# Designing a nanobody against a Gottesmanbacteria nuclease-domain protein

The target was a Phage-Barnase-EndoU-ColicinE5/D-RelE like nuclease 3 domain-containing protein from Candidatus Gottesmanbacteria, and the binder was a 115-residue nanobody (VHH).

Target sequence: MILKVDDYQKIPVILSKNTWYKKLLDPIFGHPEVKPFLPEIKETIINPQYIFRSIRDPRSKLFITVIKTEKFASYFLVVVIKYVKDDDSTTGYISTVMINRKLPKYSTKLWERKILT

Starting nanobody: QVQLQESGGGLVQAGGSLRLSCAASGSISDYDLLTWYRQAPGKQREWVATMVGGNQKSYASSVEGRFTLSRDNAKNTVYLQMNSLKPEDTAVYYCNLLKVVDDYWGQGTQVTVSS

Folding the sequences together gives this model.
Amino acid sequence: MILKVDDYQKIPVILSKNTWYKKLLDPIFGHPEVKPFLPEIKETIINPQYIFRSIRDPRSKLFITVIKTEKFASYFLVVVIKYVKDDDSTTGYISTVMINRKLPKYSTKLWERKILT
Amino acid sequence: QVQLQESGGGLVQAGGSLRLSCAASGSISDYDLLTWYRQAPGKQREWVATMVGGNQKSYASSVEGRFTLSRDNAKNTVYLQMNSLKPEDTAVYYCNLLKVVDDYWGQGTQVTVSS
Repeated sequence: MILKVDDYQKIPVILSKNTWYKKLLDPIFGHPEVKPFLPEIKETIINPQYIFRSIRDPRSKLFITVIKTEKFASYFLVVVIKYVKDDDSTTGYISTVMINRKLPKYSTKLWERKILT
Repeated sequence: QVQLQESGGGLVQAGGSLRLSCAASGSISDYDLLTWYRQAPGKQREWVATMVGGNQKSYASSVEGRFTLSRDNAKNTVYLQMNSLKPEDTAVYYCNLLKVVDDYWGQGTQVTVSS
């Protein structure tokens, strides 16, 4: 297990070793650029700046925050979480993470927190 | 299977106030997402405000400071208090309840703001 934290709704969210090493860090089909951002991935789950619905999977949400790095001055870190209900509990699973220049155009917004600076 | 019924829409002069209600047939938990959307004629549906849990609230910049969310858990009802109304607030307002993955919509209530 790479990461387990409660999201802003107190639902546990998991990033597995398989998803991290075999999917996300795959150099051809993955998003290896997210490797240095594990702390930011965790913070995005706990305290997202934006939440959008996924257009591809109604069980998934996009958790988004702005990141500043030397390589990605002002970009969006997008954490895709799929929620699975099991009897009396719900768990989120990180299905992918990516870095985008723009917010999703066609997804419906669920949440936005203003950062005043 | 939850049913939602919006009410409280109507015609009001600019600068006036309305309170929209969204009554649910089932319980509304602290984990549910309660969202108001609006749609004006010929436009795409627009996010207005979301309440998360018992007390976390988020508003679109176009309504922040003028609109306030609240809830009455005894009545399973969420309210949208709309103050300082403008003609551009004219739309059908839709209530949405998202119980983690289960999605419920009301039929909408018309708000018309005249100048």

Numbering runs sequentially along each chain and follows no antibody scheme. Every structure and binding outcome here was computed, not measured.

## The site

The site lay mostly on strands of the target, with some loop residues nearby. It offered the basic side chains of R53, K61 and K85, the polar Q9, and nonpolar surface on Y8, I11, Y83, L110 and W111.

In the starting nanobody, Y31 and L33 of CDR1 rested against target Q9. Framework residues Y37 and W47, with T50 and S58 of CDR2, lined the target stretch from T108 to E112. In CDR3, L98, V100 and V101 supplied packing, while D102 and D103 formed salt bridges with target K85 and R53, respectively.

Each round altered the working design, meaning the best design so far, and was compared with it.

## Round 1: Y31R

With Y31R in CDR1, predicted binding improved, and the substitution was carried forward. The tyrosine had packed against target Q9 and made a backbone hydrogen bond to it. Arginine kept that bond and traded the packing for a hydrogen bond to the backbone of Q9. No salt bridge appeared, so the benefit may have come from hydrogen bonding more than from charge.

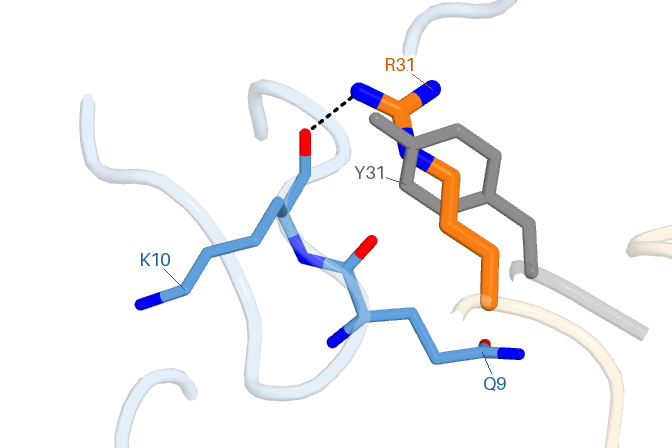
Y31R beside target Q9 and K10, with the old side chain in gray, the new one in orange and target residues in blue. These views use one predicted model apiece and draw its polar contacts as dashes; the discussion ignores those that don't recur across predictions.

## Round 2: G53A

For G53A in CDR2, the computed call was no difference, so the working design kept its glycine. Neither residue made lasting contact with the target. The added methyl group apparently had nothing to engage or disturb.

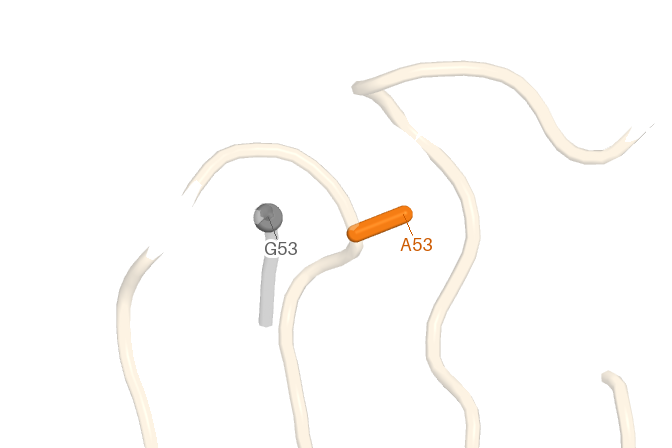
G53A, with no target residue near enough to be drawn.

## Round 3: L98D

Swapped into the working design, L98D in CDR3 boosted predicted binding and was kept. Leucine had leaned on target L110, whereas aspartate formed salt bridges with target R53 and K61. Elsewhere, binder D103 gained packing against target R53, binder N96 lost its hydrogen bond to that arginine, and binder D102 lost its salt bridge to target K85. A carboxylate among basic side chains seems to have been worth more than the contacts given up.

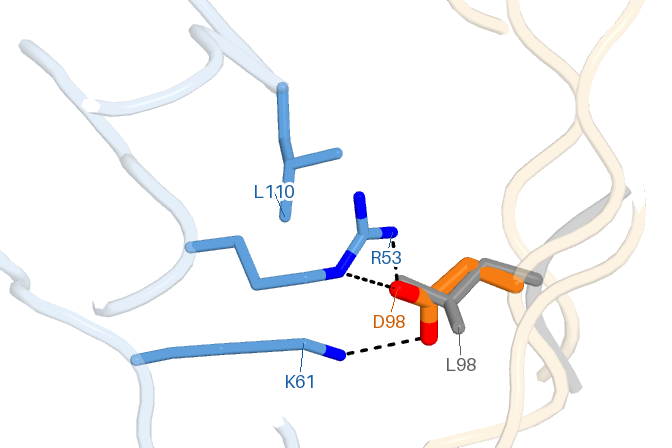
L98D with target R53, K61 and L110.

## Round 4: Q56Y and V100D

Predicted affinity after Q56Y in CDR2 and V100D in CDR3 was greatly reduced, and both were discarded. Q56 had only grazed target Y8 and W111, while V100 had packed against target I11 and Y83. The variant could not be placed reliably on the target. Putting a charge against that nonpolar patch is a plausible cause, although the bulky tyrosine may also have contributed.

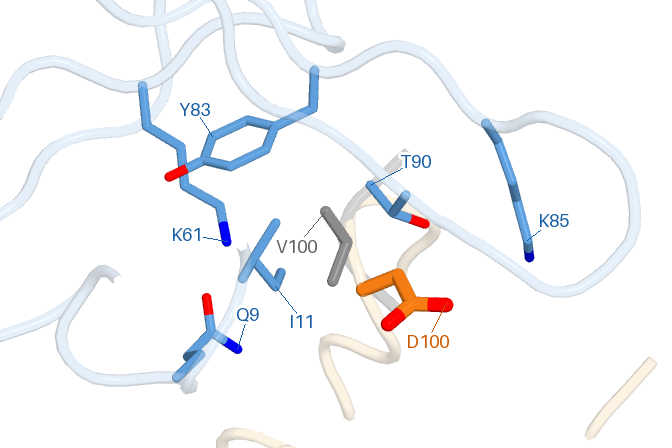
V100D among target Q9, I11, K61, Y83, K85 and T90.

## Round 5: T50N and D98E

With T50N in CDR2 and D98E in CDR3 in place, modelled binding was far weaker than for the working design, which stayed as it was. T50 had hydrogen-bonded to the backbone of target L110 and packed against target W111, and D98 had bridged target R53 and K61. No trustworthy pose emerged for the variant. Both substitutions look conservative, but each moves a polar group outward, and either could have spoiled a close fit.

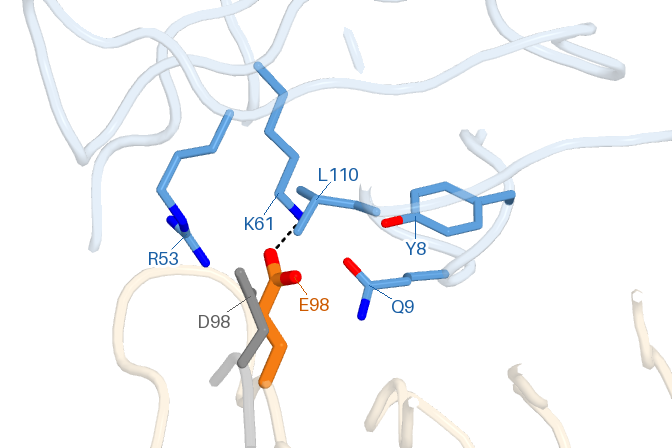
D98E with target Y8, Q9, R53, K61 and L110.

## Round 6: V101E

In the case of V101E in CDR3, predicted binding suffered badly, and valine was retained. It had packed against target Y83 and K85. Glutamate still lay against K85 and hydrogen-bonded to its backbone, but it lost Y83 and formed no salt bridge. Nonpolar contact with the aromatic ring probably mattered more than the new bond.

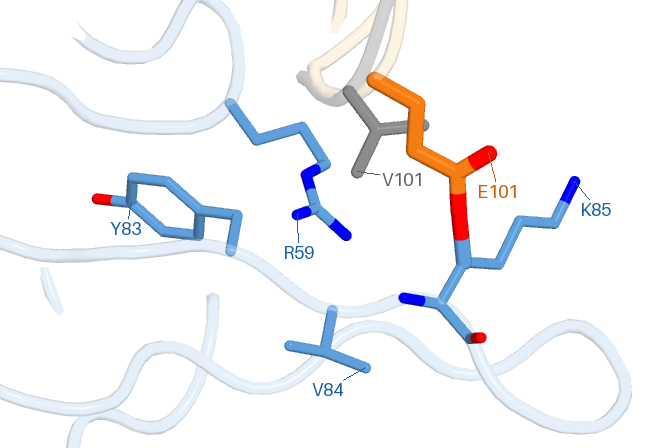
V101E with target R59, Y83, V84 and K85.

## Round 7: T35W, V52L and D98Q

For T35W, V52L and D98Q, one in each CDR, the computed call was far worse, and none was kept. T35 had just brushed target L110, V52 had packed against target Y8 and W111, and D98 had paired with target R53 and K61. The variant had no dependable pose in which to read new contacts. Glutamine cannot form salt bridges, and the larger tryptophan and leucine might have crowded the interface, but these effects could not be separated.

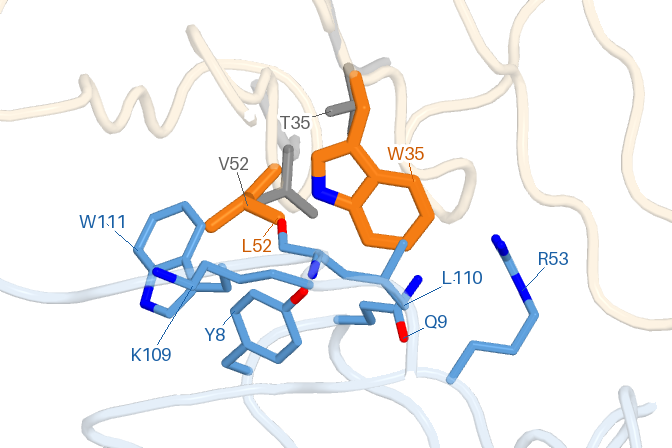
V52L and T35W laid onto the earlier design's pose, with target Y8, Q9, R53, K109, L110 and W111.

## Round 8: T50F

Introduced alone into the working design, T50F in CDR2 severely impaired predicted binding and was dropped. Threonine had bonded to the backbone of target L110 while sitting against target W111. With phenylalanine, the nanobody's placement became uncertain. The ring has no hydroxyl and needs much more room, which suggests that this position depended on a small polar side chain.

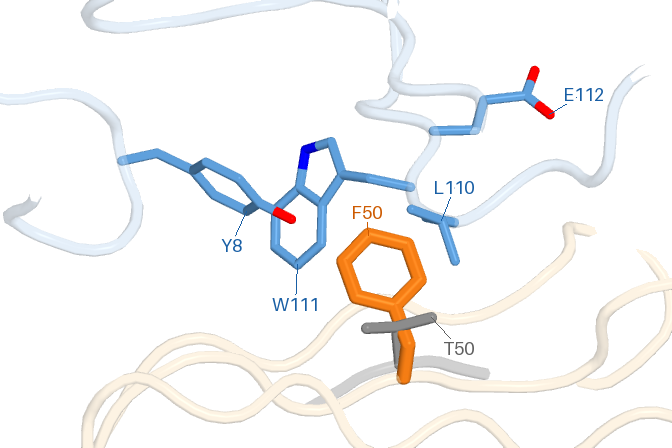
T50F laid onto the earlier design's pose, with target Y8, L110, W111 and E112.

## Round 9: L34V and D103Q

Predicted affinity after L34V in CDR1 and D103Q in CDR3 was improved, and both entered the working design. Position 34 had no steady contact with the target before or after. At 103, glutamine kept the packing against target R53 and replaced the salt bridge with a hydrogen bond. These contacts did not readily explain the gain, and neither substitution was tested alone.

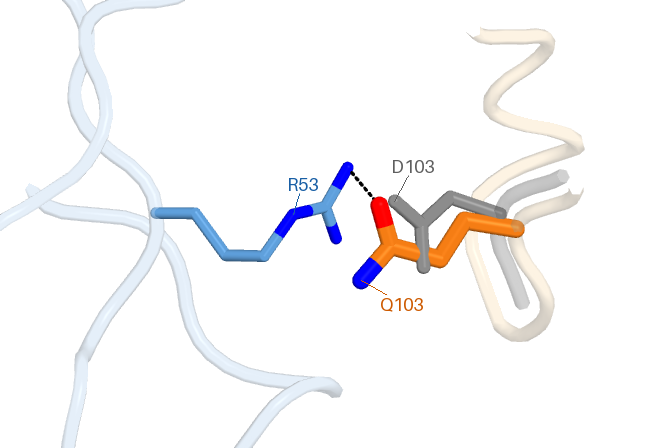
D103Q beside target R53.

## Round 10: V101I

With V101I in place in CDR3, expected binding was about the same as for the working design, so valine stayed. Isoleucine preserved the packing against target Y83 and K85 and also reached target V84 and T90, while binder R31 lost a contact with target I11. The position seemed to tolerate a slightly larger nonpolar residue, but the wider contact brought no net benefit.

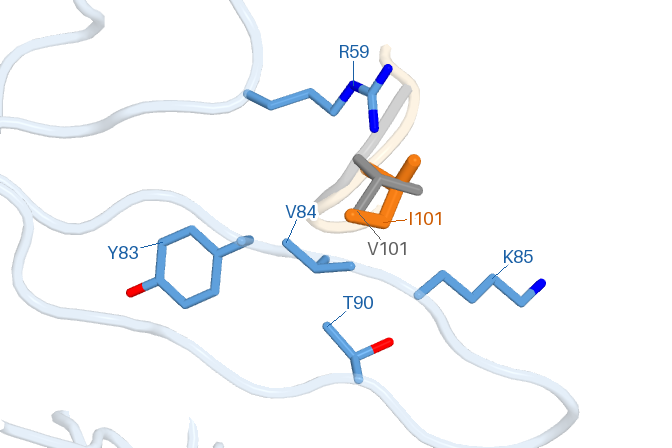
V101I with target R59, Y83, V84, K85 and T90.

## Round 11: V52G and N96E

As for V52G in CDR2 with N96E in CDR3, predicted binding improved, and the pair was carried forward. V52 had packed against target Y8, Q9 and W111, whereas glycine only skimmed W111. N96 had by now been scarcely touching target R53, and glutamate formed a salt bridge with it. Binder Q103 exchanged its hydrogen bond to target R53 for one to the backbone of target P58.

The new charge pair is an appealing explanation, though glycine may also have helped by letting CDR2 settle differently.

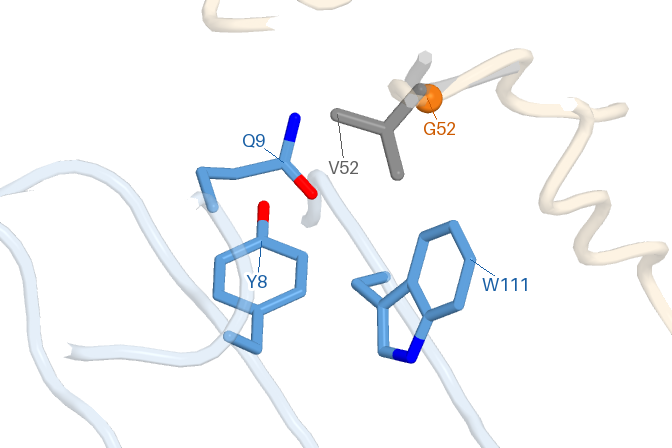
V52G with target Y8, Q9 and W111.

## Round 12: D98R

For D98R in CDR3, the computed call was far worse, and aspartate was retained. Its salt bridges had joined it to target R53 and K61, and the arginine variant found no convincing pose. A long, positive side chain facing those positive residues would be expected to bring both repulsion and crowding.

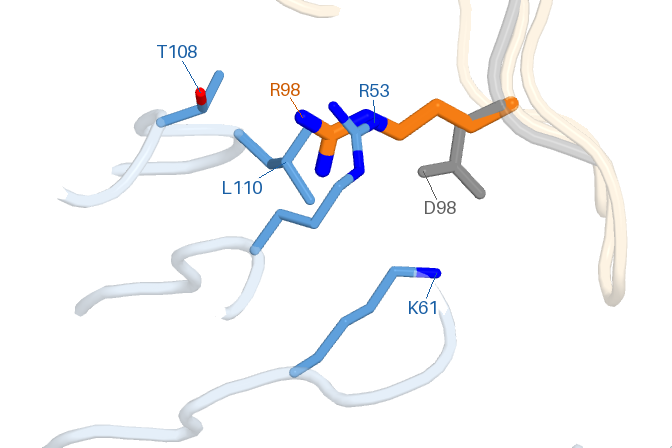
D98R laid onto the earlier design's pose, with target R53, K61, T108 and L110.

## Round 13: D98T

Swapped into the working design, D98T sharply weakened predicted binding and was not kept. Threonine hydrogen-bonded to target R53, but the salt bridges to R53 and K61 were gone. Other contacts appeared without making up the loss: binder L33 packed against target Y8, binder V100 made a backbone hydrogen bond to target K61, and binder D102 paired with target K85. Because threonine is close to aspartate in size, the result pointed to the negative charge as the important feature.

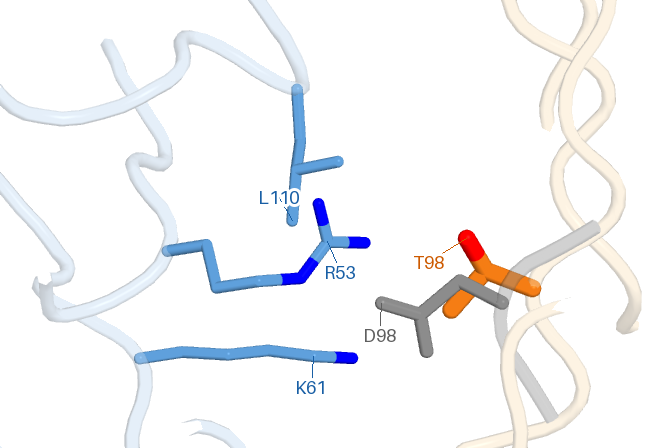
D98T with target R53, K61 and L110.

## Round 14: L33I and V101D

Modelled affinity after L33I in CDR1 and V101D in CDR3 was much reduced, and both were set aside. Position 33 kept its contact with target Q9 but lost target L110. Aspartate at 101 formed a salt bridge with target K85 and still packed against it, but left target Y83. Meanwhile, binder Q56 gained a hydrogen bond to the backbone of target Y8, and binder V100 reached target T90.

As in round 6, an acid at 101 coincided with the loss of the aromatic contact, suggesting a common cause, although L33I may have shared the blame.

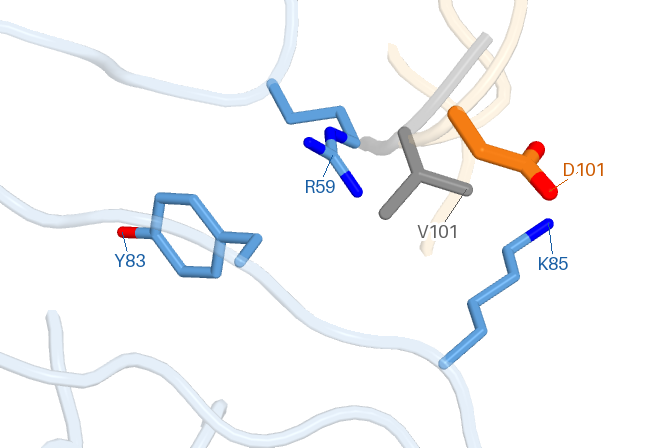
V101D with target R59, Y83 and K85.

## Round 15: G53A, G54F and Q103E

With G53A and G54F in CDR2 and Q103E in CDR3, predicted binding was stronger than for the working design, and all three were adopted. The glycines had offered little beyond a glancing contact between binder G53 and target Q9. Now A53 packed against target Y8 and made a backbone hydrogen bond to it, and F54 lay against target K10. Glutamate at 103 kept the packing on target R53 and formed a salt bridge with it, replacing the hydrogen bond to target P58. Target Q9 also gained packing from binder R31 and V100 and a hydrogen bond from binder D98, while binder W47 lost contact with target W111.

G53A alone had made no difference in round 2, so any contribution here probably depended on the changes around it. The gain could have come from CDR2 packing, the charge pair or both.

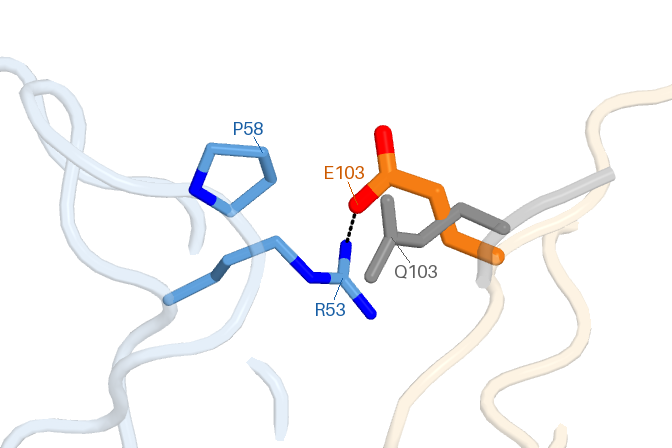
Q103E with target R53 and P58.

## Round 16: S58F

In the case of S58F in CDR2, predicted binding suffered heavily, and serine stayed. It had packed against target W111 and hydrogen-bonded to the backbone of target E112. The variant yielded no reliable complex. As at position 50, a large ring probably could not stand in for a small hydroxyl-bearing residue so near the target backbone.

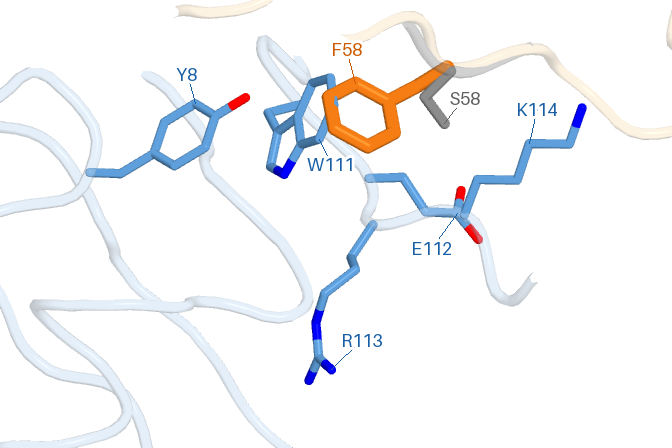
S58F laid onto the earlier design's pose, with target Y8, W111, E112, R113 and K114.

## Round 17: R31K, D32E and T50E

For R31K and D32E in CDR1 with T50E in CDR2, the computed call was far worse, leaving the working design unchanged. R31 had packed against target Q9 and I11 and made a backbone hydrogen bond to Q9, which D32 hardly reached. T50 had nestled against target L110 and W111, bonded to the L110 backbone. The variant's position on the target was unresolved. T50E is a natural suspect given round 8, but the CDR1 substitutions could not be cleared.

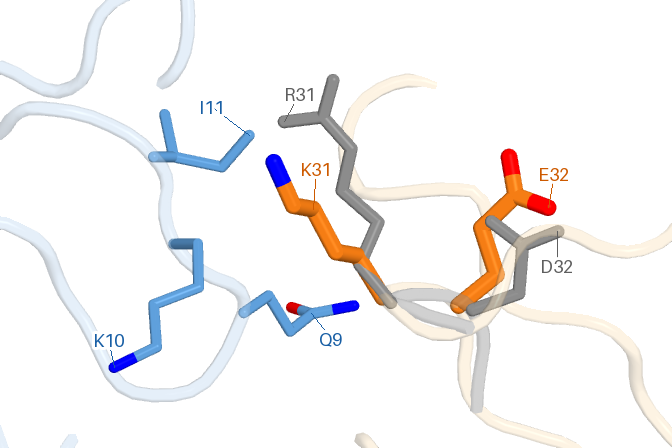
R31K and D32E laid onto the earlier design's pose, with target Q9, K10 and I11.

## The final design

The best design was the one from round 15. It differed from the start by Y31R, L34V, V52G, G53A, G54F, N96E, L98D and D103E. Its predicted binding was far better than the starting nanobody's, and its interface was modelled with confidence.

Final sequence: QVQLQESGGGLVQAGGSLRLSCAASGSISDRDLVTWYRQAPGKQREWVATMGAFNQKSYASSVEGRFTLSRDNAKNTVYLQMNSLKPEDTAVYYCELDKVVDEYWGQGTQVTVSS

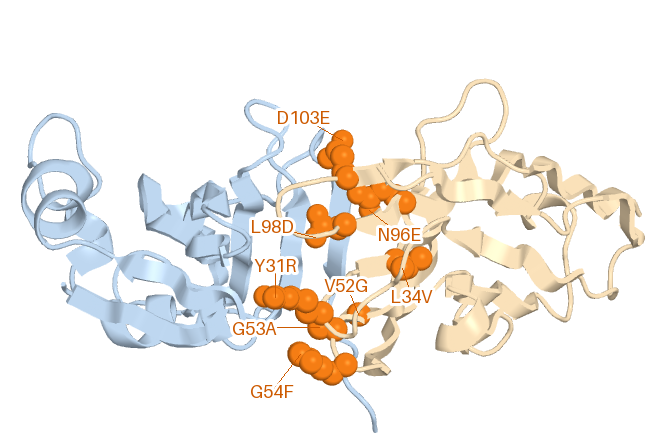
The whole final complex, with the target in pale blue, the binder in pale orange and the side chains that differ from the start as orange spheres.

## What this target wants from a binder

The predictions favored acidic CDR3 residues facing target R53 and K61. The clearest case was aspartate at binder position 98, which outperformed leucine, threonine and arginine in single substitutions. Binder E96 and E103 also paired with target R53, though each arrived alongside other changes, and glutamine served at 103 in an improved design.

Along target L110 to E112, the predictions favored the binder's small hydroxyl-bearing T50 and S58, which bonded to the target backbone, with framework Y37 and W47 packed alongside. Near target I11 and Y83, they favored nonpolar residues at binder positions 100 and 101, with valine or isoleucine acceptable at 101. Around target Y8 to K10, they preferred arginine to tyrosine at binder position 31 and, less certainly, supported binder A53 and F54.

The changes to avoid, on these predictions, were removing or reversing the charge at binder position 98, adding bulk at 50 or 58, and placing an acid at 101 or, probably, 100. A nearby target lysine was not reason enough for an acid where nonpolar packing against target Y83 was at stake.